Side-chain requirements of a minibinder against an Rrf2 family regulator

The target is an Rrf2 family transcriptional regulator from a Chloroflexota bacterium: MNLSLTKTGDYVVRAALSLALMHPRAGYLKIREVAAQMDLPIRYTPQILRMLAKAGLAESRAGRDGGYRLTRDPADISLLQVVEAGEGELYVGRCTISRGLCHLADICALHTTLEDAMLAFRETLEAASLADVATGAPLLAN

The starting design is a 74-residue minibinder: SFDEIIIKELKEIEKKGKTPNAFFQLVFLAFLAIALHKRGFVSEKIVKKVLPVLKKYNEKFYKFMKKKFKELNS

Structure prediction before any mutation:
Amino acid sequence: MNLSLTKTGDYVVRAALSLALMHPRAGYLKIREVAAQMDLPIRYTPQILRMLAKAGLAESRAGRDGGYRLTRDPADISLLQVVEAGEGELYVGRCTISRGLCHLADICALHTTLEDAMLAFRETLEAASLADVATGAPLLAN
Amino acid sequence: SFDEIIIKELKEIEKKGKTPNAFFQLVFLAFLAIALHKRGFVSEKIVKKVLPVLKKYNEKFYKFMKKKFKELNS
Repeated sequence: MNLSLTKTGDYVVRAALSLALMHPRAGYLKIREVAAQMDLPIRYTPQILRMLAKAGLAESRAGRDGGYRLTRDPADISLLQVVEAGEGELYVGRCTISRGLCHLADICALHTTLEDAMLAFRETLEAASLADVATGAPLLAN
Repeated sequence: SFDEIIIKELKEIEKKGKTPNAFFQLVFLAFLAIALHKRGFVSEKIVKKVLPVLKKYNEKFYKFMKKKFKELNS
């Protein structure tokens, strides 16, 4: 059973955490700084940051003083918004996390149980903010 | 058994270290364990083994979730 985010989803969460740790910052965080801070592959980091920007969670600025930053306070960004920026919409029937649950899904009597677990997971991510994870997380910040 | 499946998954997650991916897997596993227990497929003992592990990954997020766990695990 494997309940994993995709590699892209994991990197998107890491990039968002990097930007959240530097908020509010007078300037922008460089792509190389984001990659170094959260151990991201430097060659994928521009794509990952563009995904956050496309979702409206980050903004870019060109030039030598440019880079990326959050569009709003991390307390106003739900963890669900960040995860969905990388994974697409999370709901029953479209969850990439269910790879490890395919075994359980072969048991038809468990369909409602899997739905309840996914809804609770999604609700929890929606209720939590990026700030909640950024300030208390040993996740790669150590 | 489902008890054995949940414990196996918990061990696999712990092997991955403290990454965002491992953390989200653990959060989902916790909700799955609670949902399975509620329907009689998994013992309460297994839920009690999974929930405290969340605290080791992110204490502040675990505290946020603790209230939701109480509502689901009466």

The site combines a largely nonpolar helical face of the target, from L110 to L125, with residues near its N-terminus and a C-terminal loop that includes L139 and L140. The binder's second helix supplies most of the contacts, supported by its fourth. All structures and outcomes described here are computed, and none comes from measurement. Each candidate is compared with the parent sequence, the best design up to that point, and all mutations are in the binder.

1. F61→L shrinks a fourth-helix side chain that rests on target L79, T124 and A128. The binder is a weaker predicted hit than the parent sequence. Leucine only grazes target T124, and binder Q25 loses its hydrogen bond to target S4. In this background, the reach of the aromatic ring appears to matter.

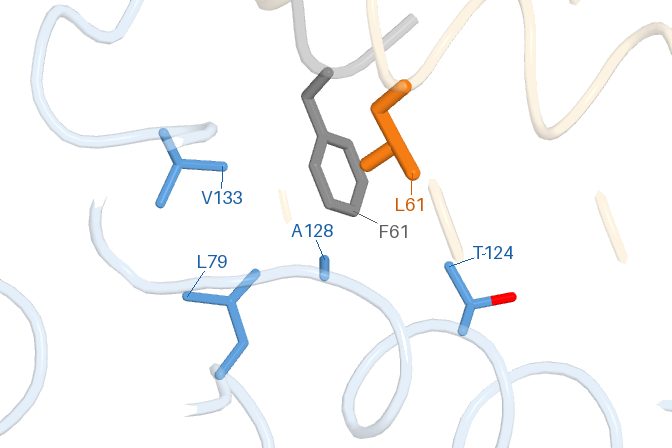
F61→L is shown with the old side chain in gray, the new one in orange, and target L79, T124, A128 and V133 in blue. Dashes in these pictures mark polar contacts in a single prediction; the text follows the consensus of the predictions, so the two can differ.

2. K18→Q, R39→K and N58→M come together. Binder K18 brushes the target's C-terminal loop, R39 hydrogen-bonds to target T113 and forms a salt bridge with D116, and binder N58 hydrogen-bonds to the backbone of target V133. Modelled against the target, the variant shows a large loss in affinity. No reliable bound arrangement emerges. Disrupted polar contacts may be responsible, but no single mutation can be blamed.

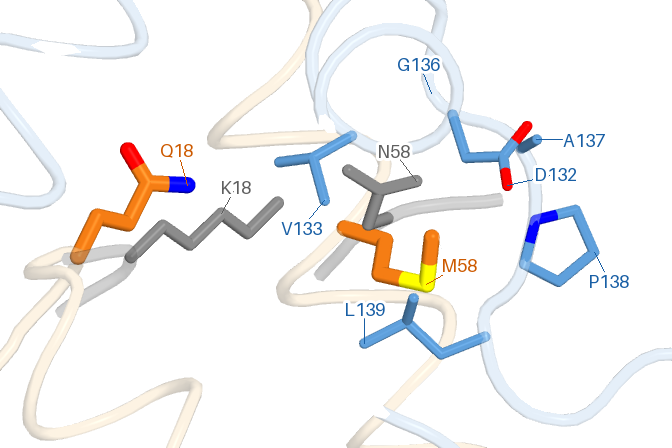
N58→M and K18→Q are shown near target D132, V133, A137, P138 and L139.

3. F2→G removes a first-helix side chain that lies against target L110. The predicted bond with the target is about as strong as in the parent sequence, which is retained. Glycine makes no steady contact, suggesting that the ring contributes little.

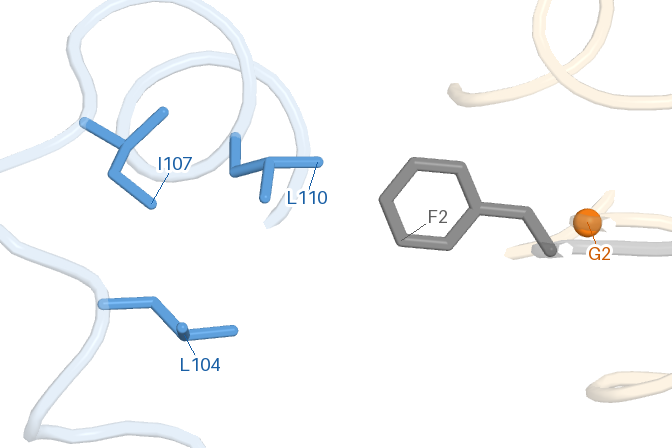
F2→G is shown with target L104, I107 and L110.

4. A35→E replaces a second-helix alanine that just reaches target T113. The binder is a stronger predicted hit than the parent sequence, and the mutation is carried forward. Glutamate lies against target D116 and A117. The added packing may outweigh the repulsion expected from D116, although the contacts do not fully explain the gain.

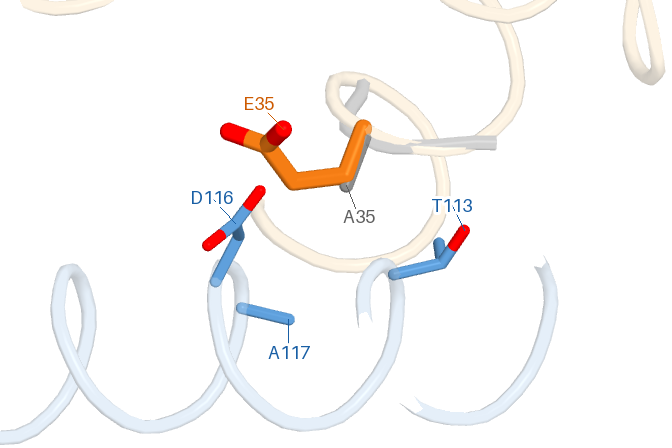
A35→E is shown with target T113, D116 and A117.

5. P20→I alters the start of the second helix, where proline meets target D10, V13, R14, L139 and L140. The variant shows a computed loss in affinity. Isoleucine keeps target V13, R14 and L139, but the backbone of binder N21 loses its hydrogen bond to target D10. In this parent sequence, proline may seat the helix end better.

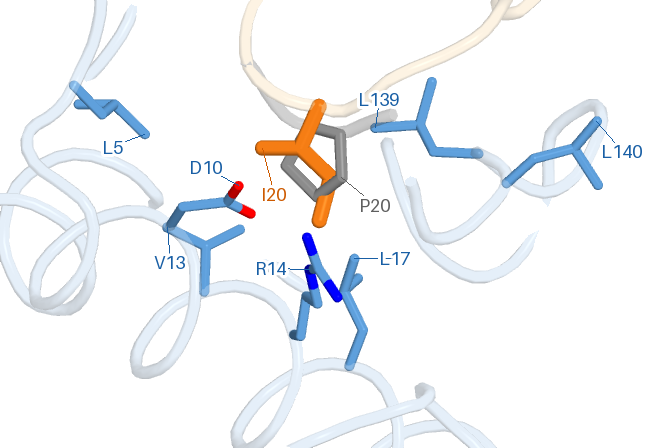
P20→I is shown among target D10, V13, R14, L139 and L140.

6. F31→R places a charge midway along the second helix, where the ring covers target A117, A120, F121 and T124. The predicted bond with the target is far weaker than in the parent sequence. Arginine retains only target A120 and forms no salt bridge, so here it probably sacrifices nonpolar packing without compensation.

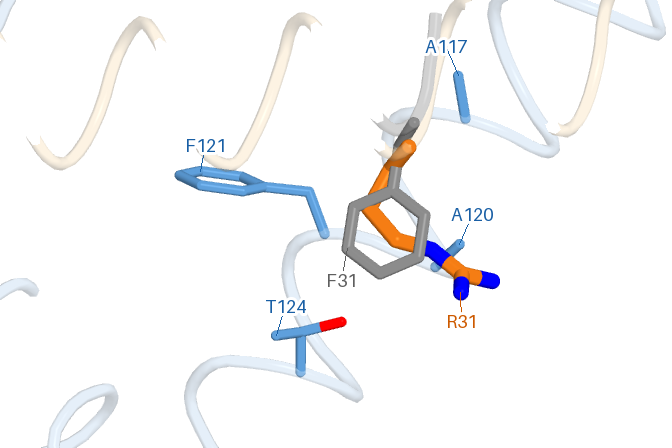
F31→R is shown with target A117, A120, F121 and T124.

7. F23→Y adds a hydroxyl to a second-helix ring that contacts target L139. The binder is a far weaker predicted hit than the parent sequence and cannot be placed on the target with confidence. The hydroxyl may be crowded or buried without a partner, but there are no contacts to confirm this.

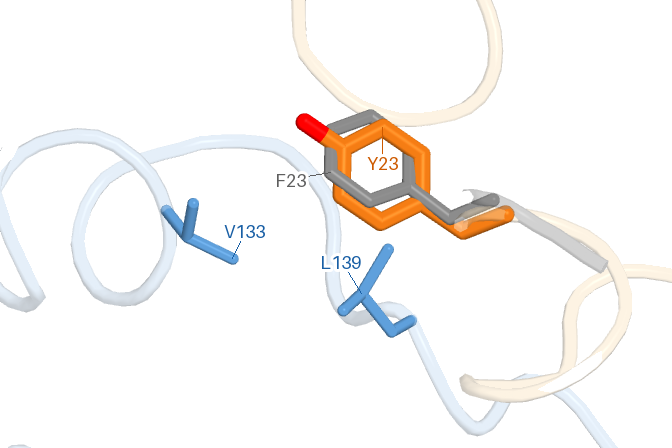
F23→Y is overlaid on the parent's pose beside target V133 and L139.

8. V27→L lengthens a second-helix side chain touching target F121. Modelled against the target, the variant shows a gain in affinity, and it becomes the parent sequence. Leucine meets the same residue, while binder F61 gains contact with target D132 and binder N58 loses its hydrogen bond to target V133. These changes offer no clear explanation, though leucine may fit more closely and generally favors helices more than valine does.

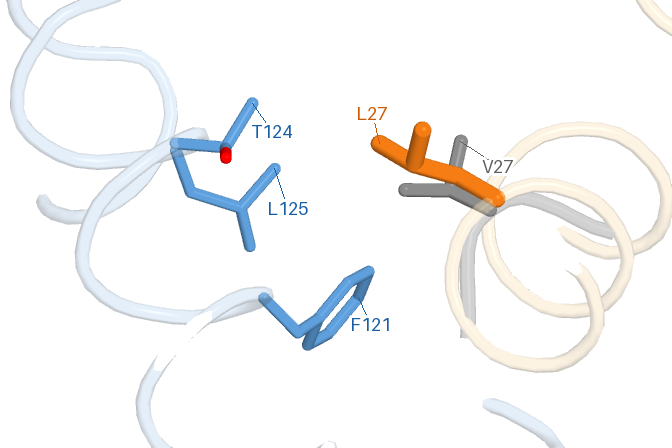
V27→L is shown with target F121, T124 and L125.

9. P20→I, F31→R and L36→F span the second helix. The proline touches target V13, R14, L139 and L140, the phenylalanine covers target A117, A120, F121 and T124, and the leucine meets target T113. The predicted bond with the target is stronger than in the parent sequence, and all three mutations are kept. Binder I20 adds target L17 and a backbone hydrogen bond with L140, binder R31 forms a salt bridge with target E123, and binder F36 spreads over target L110, T113 and L114. The first two mutations were each unfavorable alone, so their value seems to depend on context, perhaps on each other or on binder F36 or L27. None can be credited separately.

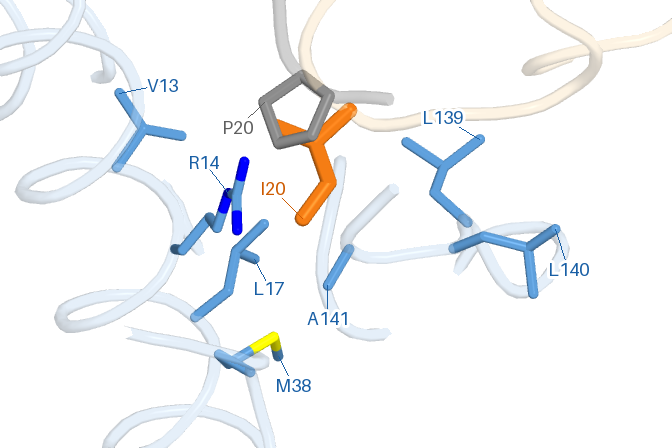
P20→I is shown among target V13, R14, L17, L139 and L140.

10. F24→K, L27→F and K60→I are combined. Binder F24 sits among target L5, V13, L79, V83 and L125, binder L27 meets target F121, and K60 in the binder's fourth helix pairs with target D132. The variant shows a large computed loss in affinity and has no dependable bound structure. Burying lysine in a nonpolar pocket is a plausible cause, although crowding at position 27 or removal of the salt bridge could contribute.

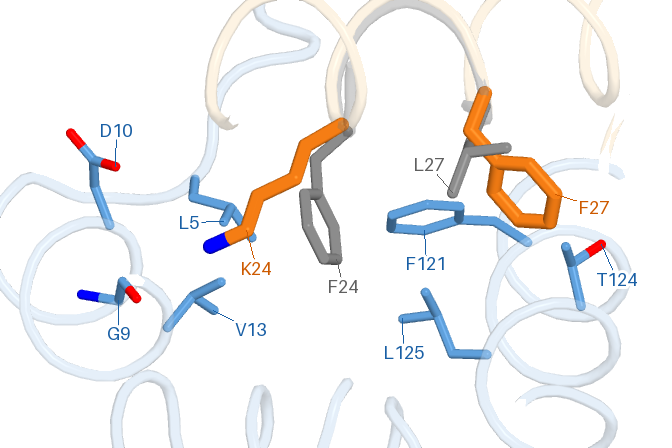
F24→K and L27→F are overlaid on the parent's pose near target L5, V13, F121 and L125.

11. F61→L recurs, with the ring now contacting target L79, A128, D132 and V133. The binder is predicted to be a comparable hit to the parent sequence, which is retained. Leucine keeps only target A128, while binder R31 gains contact with target T124. Compared with the starting design, this interface seems less dependent on the ring.

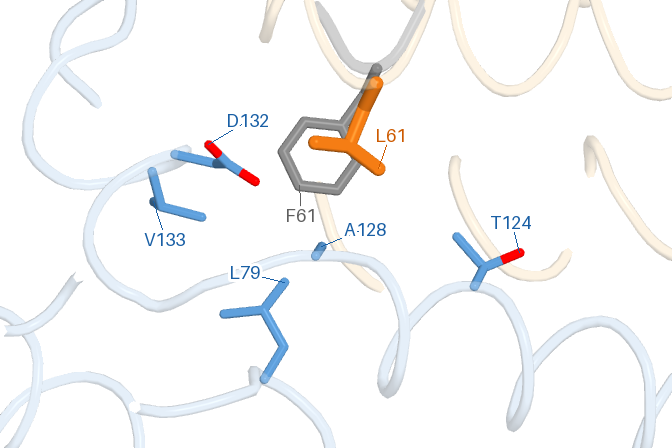
F61→L is shown with target L79, T124, A128, D132 and V133.

12. I20→L moves the branch point of a residue that contacts target V13, R14, L17, L139 and L140. The predicted bond with the target is weaker than in the parent sequence. Leucine touches target D10, V13 and L139, and the backbone hydrogen bond with L140 disappears. Since the two side chains are isomers, shape is the likely distinction.

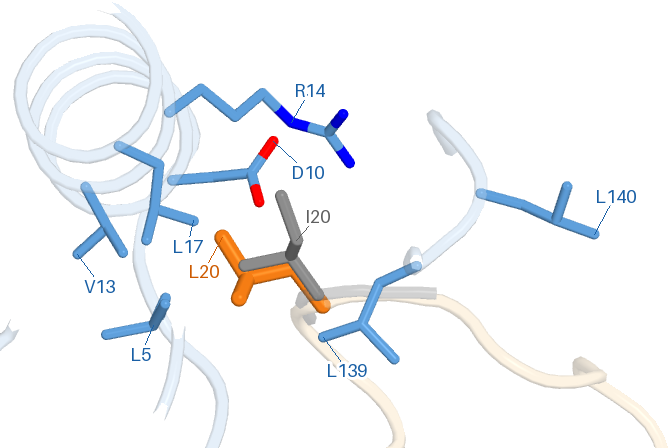
I20→L is shown among target D10, V13, R14, L17, L139 and L140.

13. N21→S shortens a second-helix residue that now only skims target S4, L5 and D10. The binder is a comparable predicted hit, and the parent sequence stands. Serine grazes target D10, so there was probably little interaction left to lose.

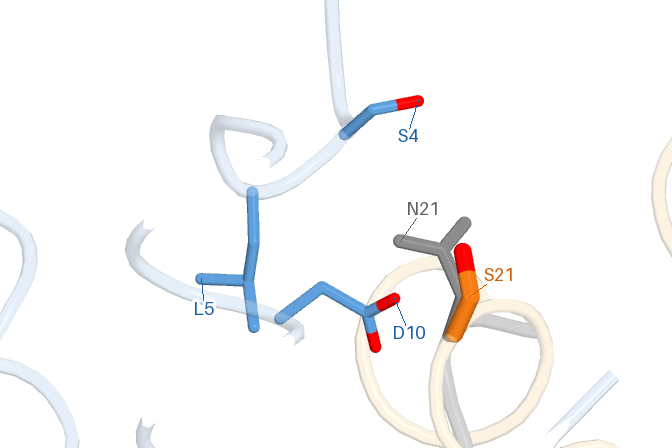
N21→S is shown with target S4, L5 and D10.

14. L32→E introduces a carboxylate where the second helix rests on target M1 and A117. Modelled against the target, the variant shows a large loss in affinity. Its placement is uncertain, but the cost of stripping water from a charge in these nonpolar surroundings is a reasonable explanation.

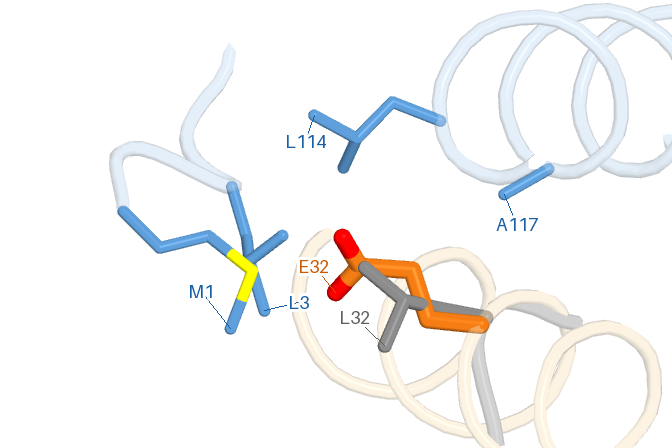
L32→E is overlaid on the parent's pose near target M1, L3, L114 and A117.

15. K18→H, R39→T and M65→Y come together. Binder K18, in a loop, shares a backbone hydrogen bond with target L140, binder R39 touches target T113 and pairs with D116, and binder M65, in the fourth helix, meets target T124. The predicted bond with the target is weaker than in the parent sequence. Histidine and tyrosine preserve the old contacts, whereas threonine hydrogen-bonds to target T113 but gives up the salt bridge. That loss may matter, as may reduced packing on target A117 and F121, but the effects cannot be separated.

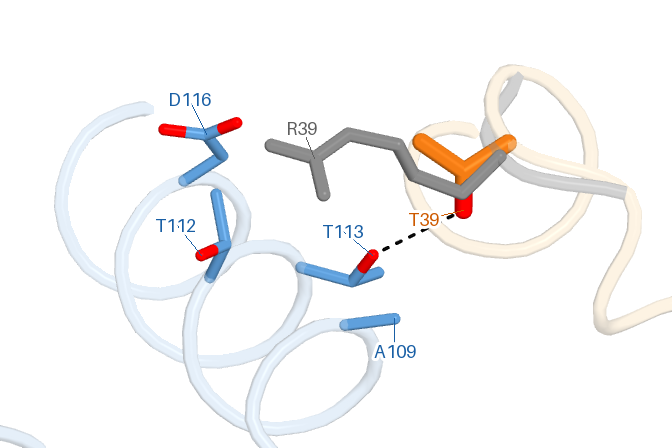
R39→T is shown with target A109, T112, T113 and D116.

16. I20→P, L27→A and R31→L alter the second helix. The isoleucine lies between target V13, R14 and L17 and the C-terminal loop, the leucine meets target F121, and the arginine pairs with target E123. The variant shows a large computed loss in affinity. Proline loses target L17 and L140, alanine scarcely reaches target F121, and the new leucine preserves packing without the salt bridge. The decline may reflect these losses in combination.

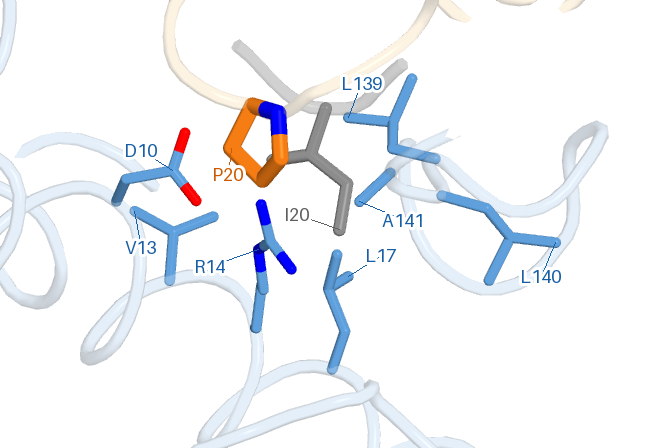
I20→P is shown among target D10, V13, R14, L17, L139 and L140.

The best design is candidate 9, which carries P20→I, V27→L, F31→R, A35→E and L36→F and is predicted to bind far better than the starting design: SFDEIIIKELKEIEKKGKTINAFFQLLFLARLAIEFHKRGFVSEKIVKKVLPVLKKYNEKFYKFMKKKFKELNS

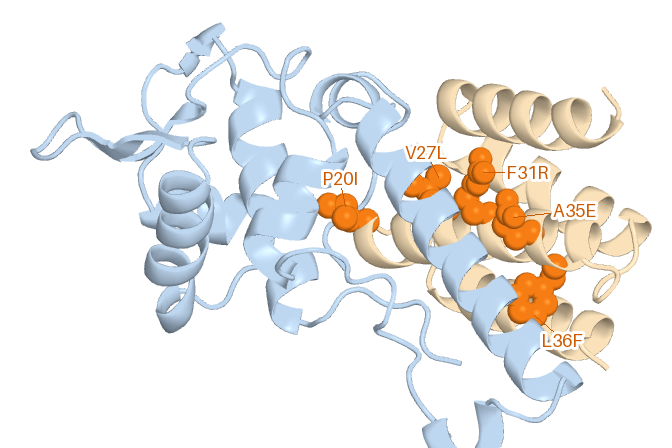
The final complex is shown with the target in pale blue, the binder in pale orange, and side chains that differ from the start as orange spheres.

Against this target, the predictions favor a binder helix with a continuous nonpolar face. Binder F24 occupies the pocket around target V13 and V83, binder F23 meets target V133 and L139, and binder L27, F28 and L32 cover the surface around target A117 and F121. Leucine is preferred to valine at position 27. Binder I20, R31 and F36 are favored as a set, providing a branched side chain near target L17, a positive charge beside target E123 and a ring against target L110 and L114. In that setting isoleucine is preferred to leucine at position 20, but neither I20 nor R31 helps alone in an earlier background.

Around this face, the favored design has glutamate at position 35 and keeps binder R39, K60 and K68 opposite target D116, D132 and E123, although the separate worth of these salt bridges is untested. Binder positions 2 and 21 tolerate smaller residues where tried, and position 61 accepts leucine only in the later background. The predictions argue against a hydroxyl on the ring at position 23, a negative charge at position 32 and, less certainly, lysine at position 24 or alanine at position 27.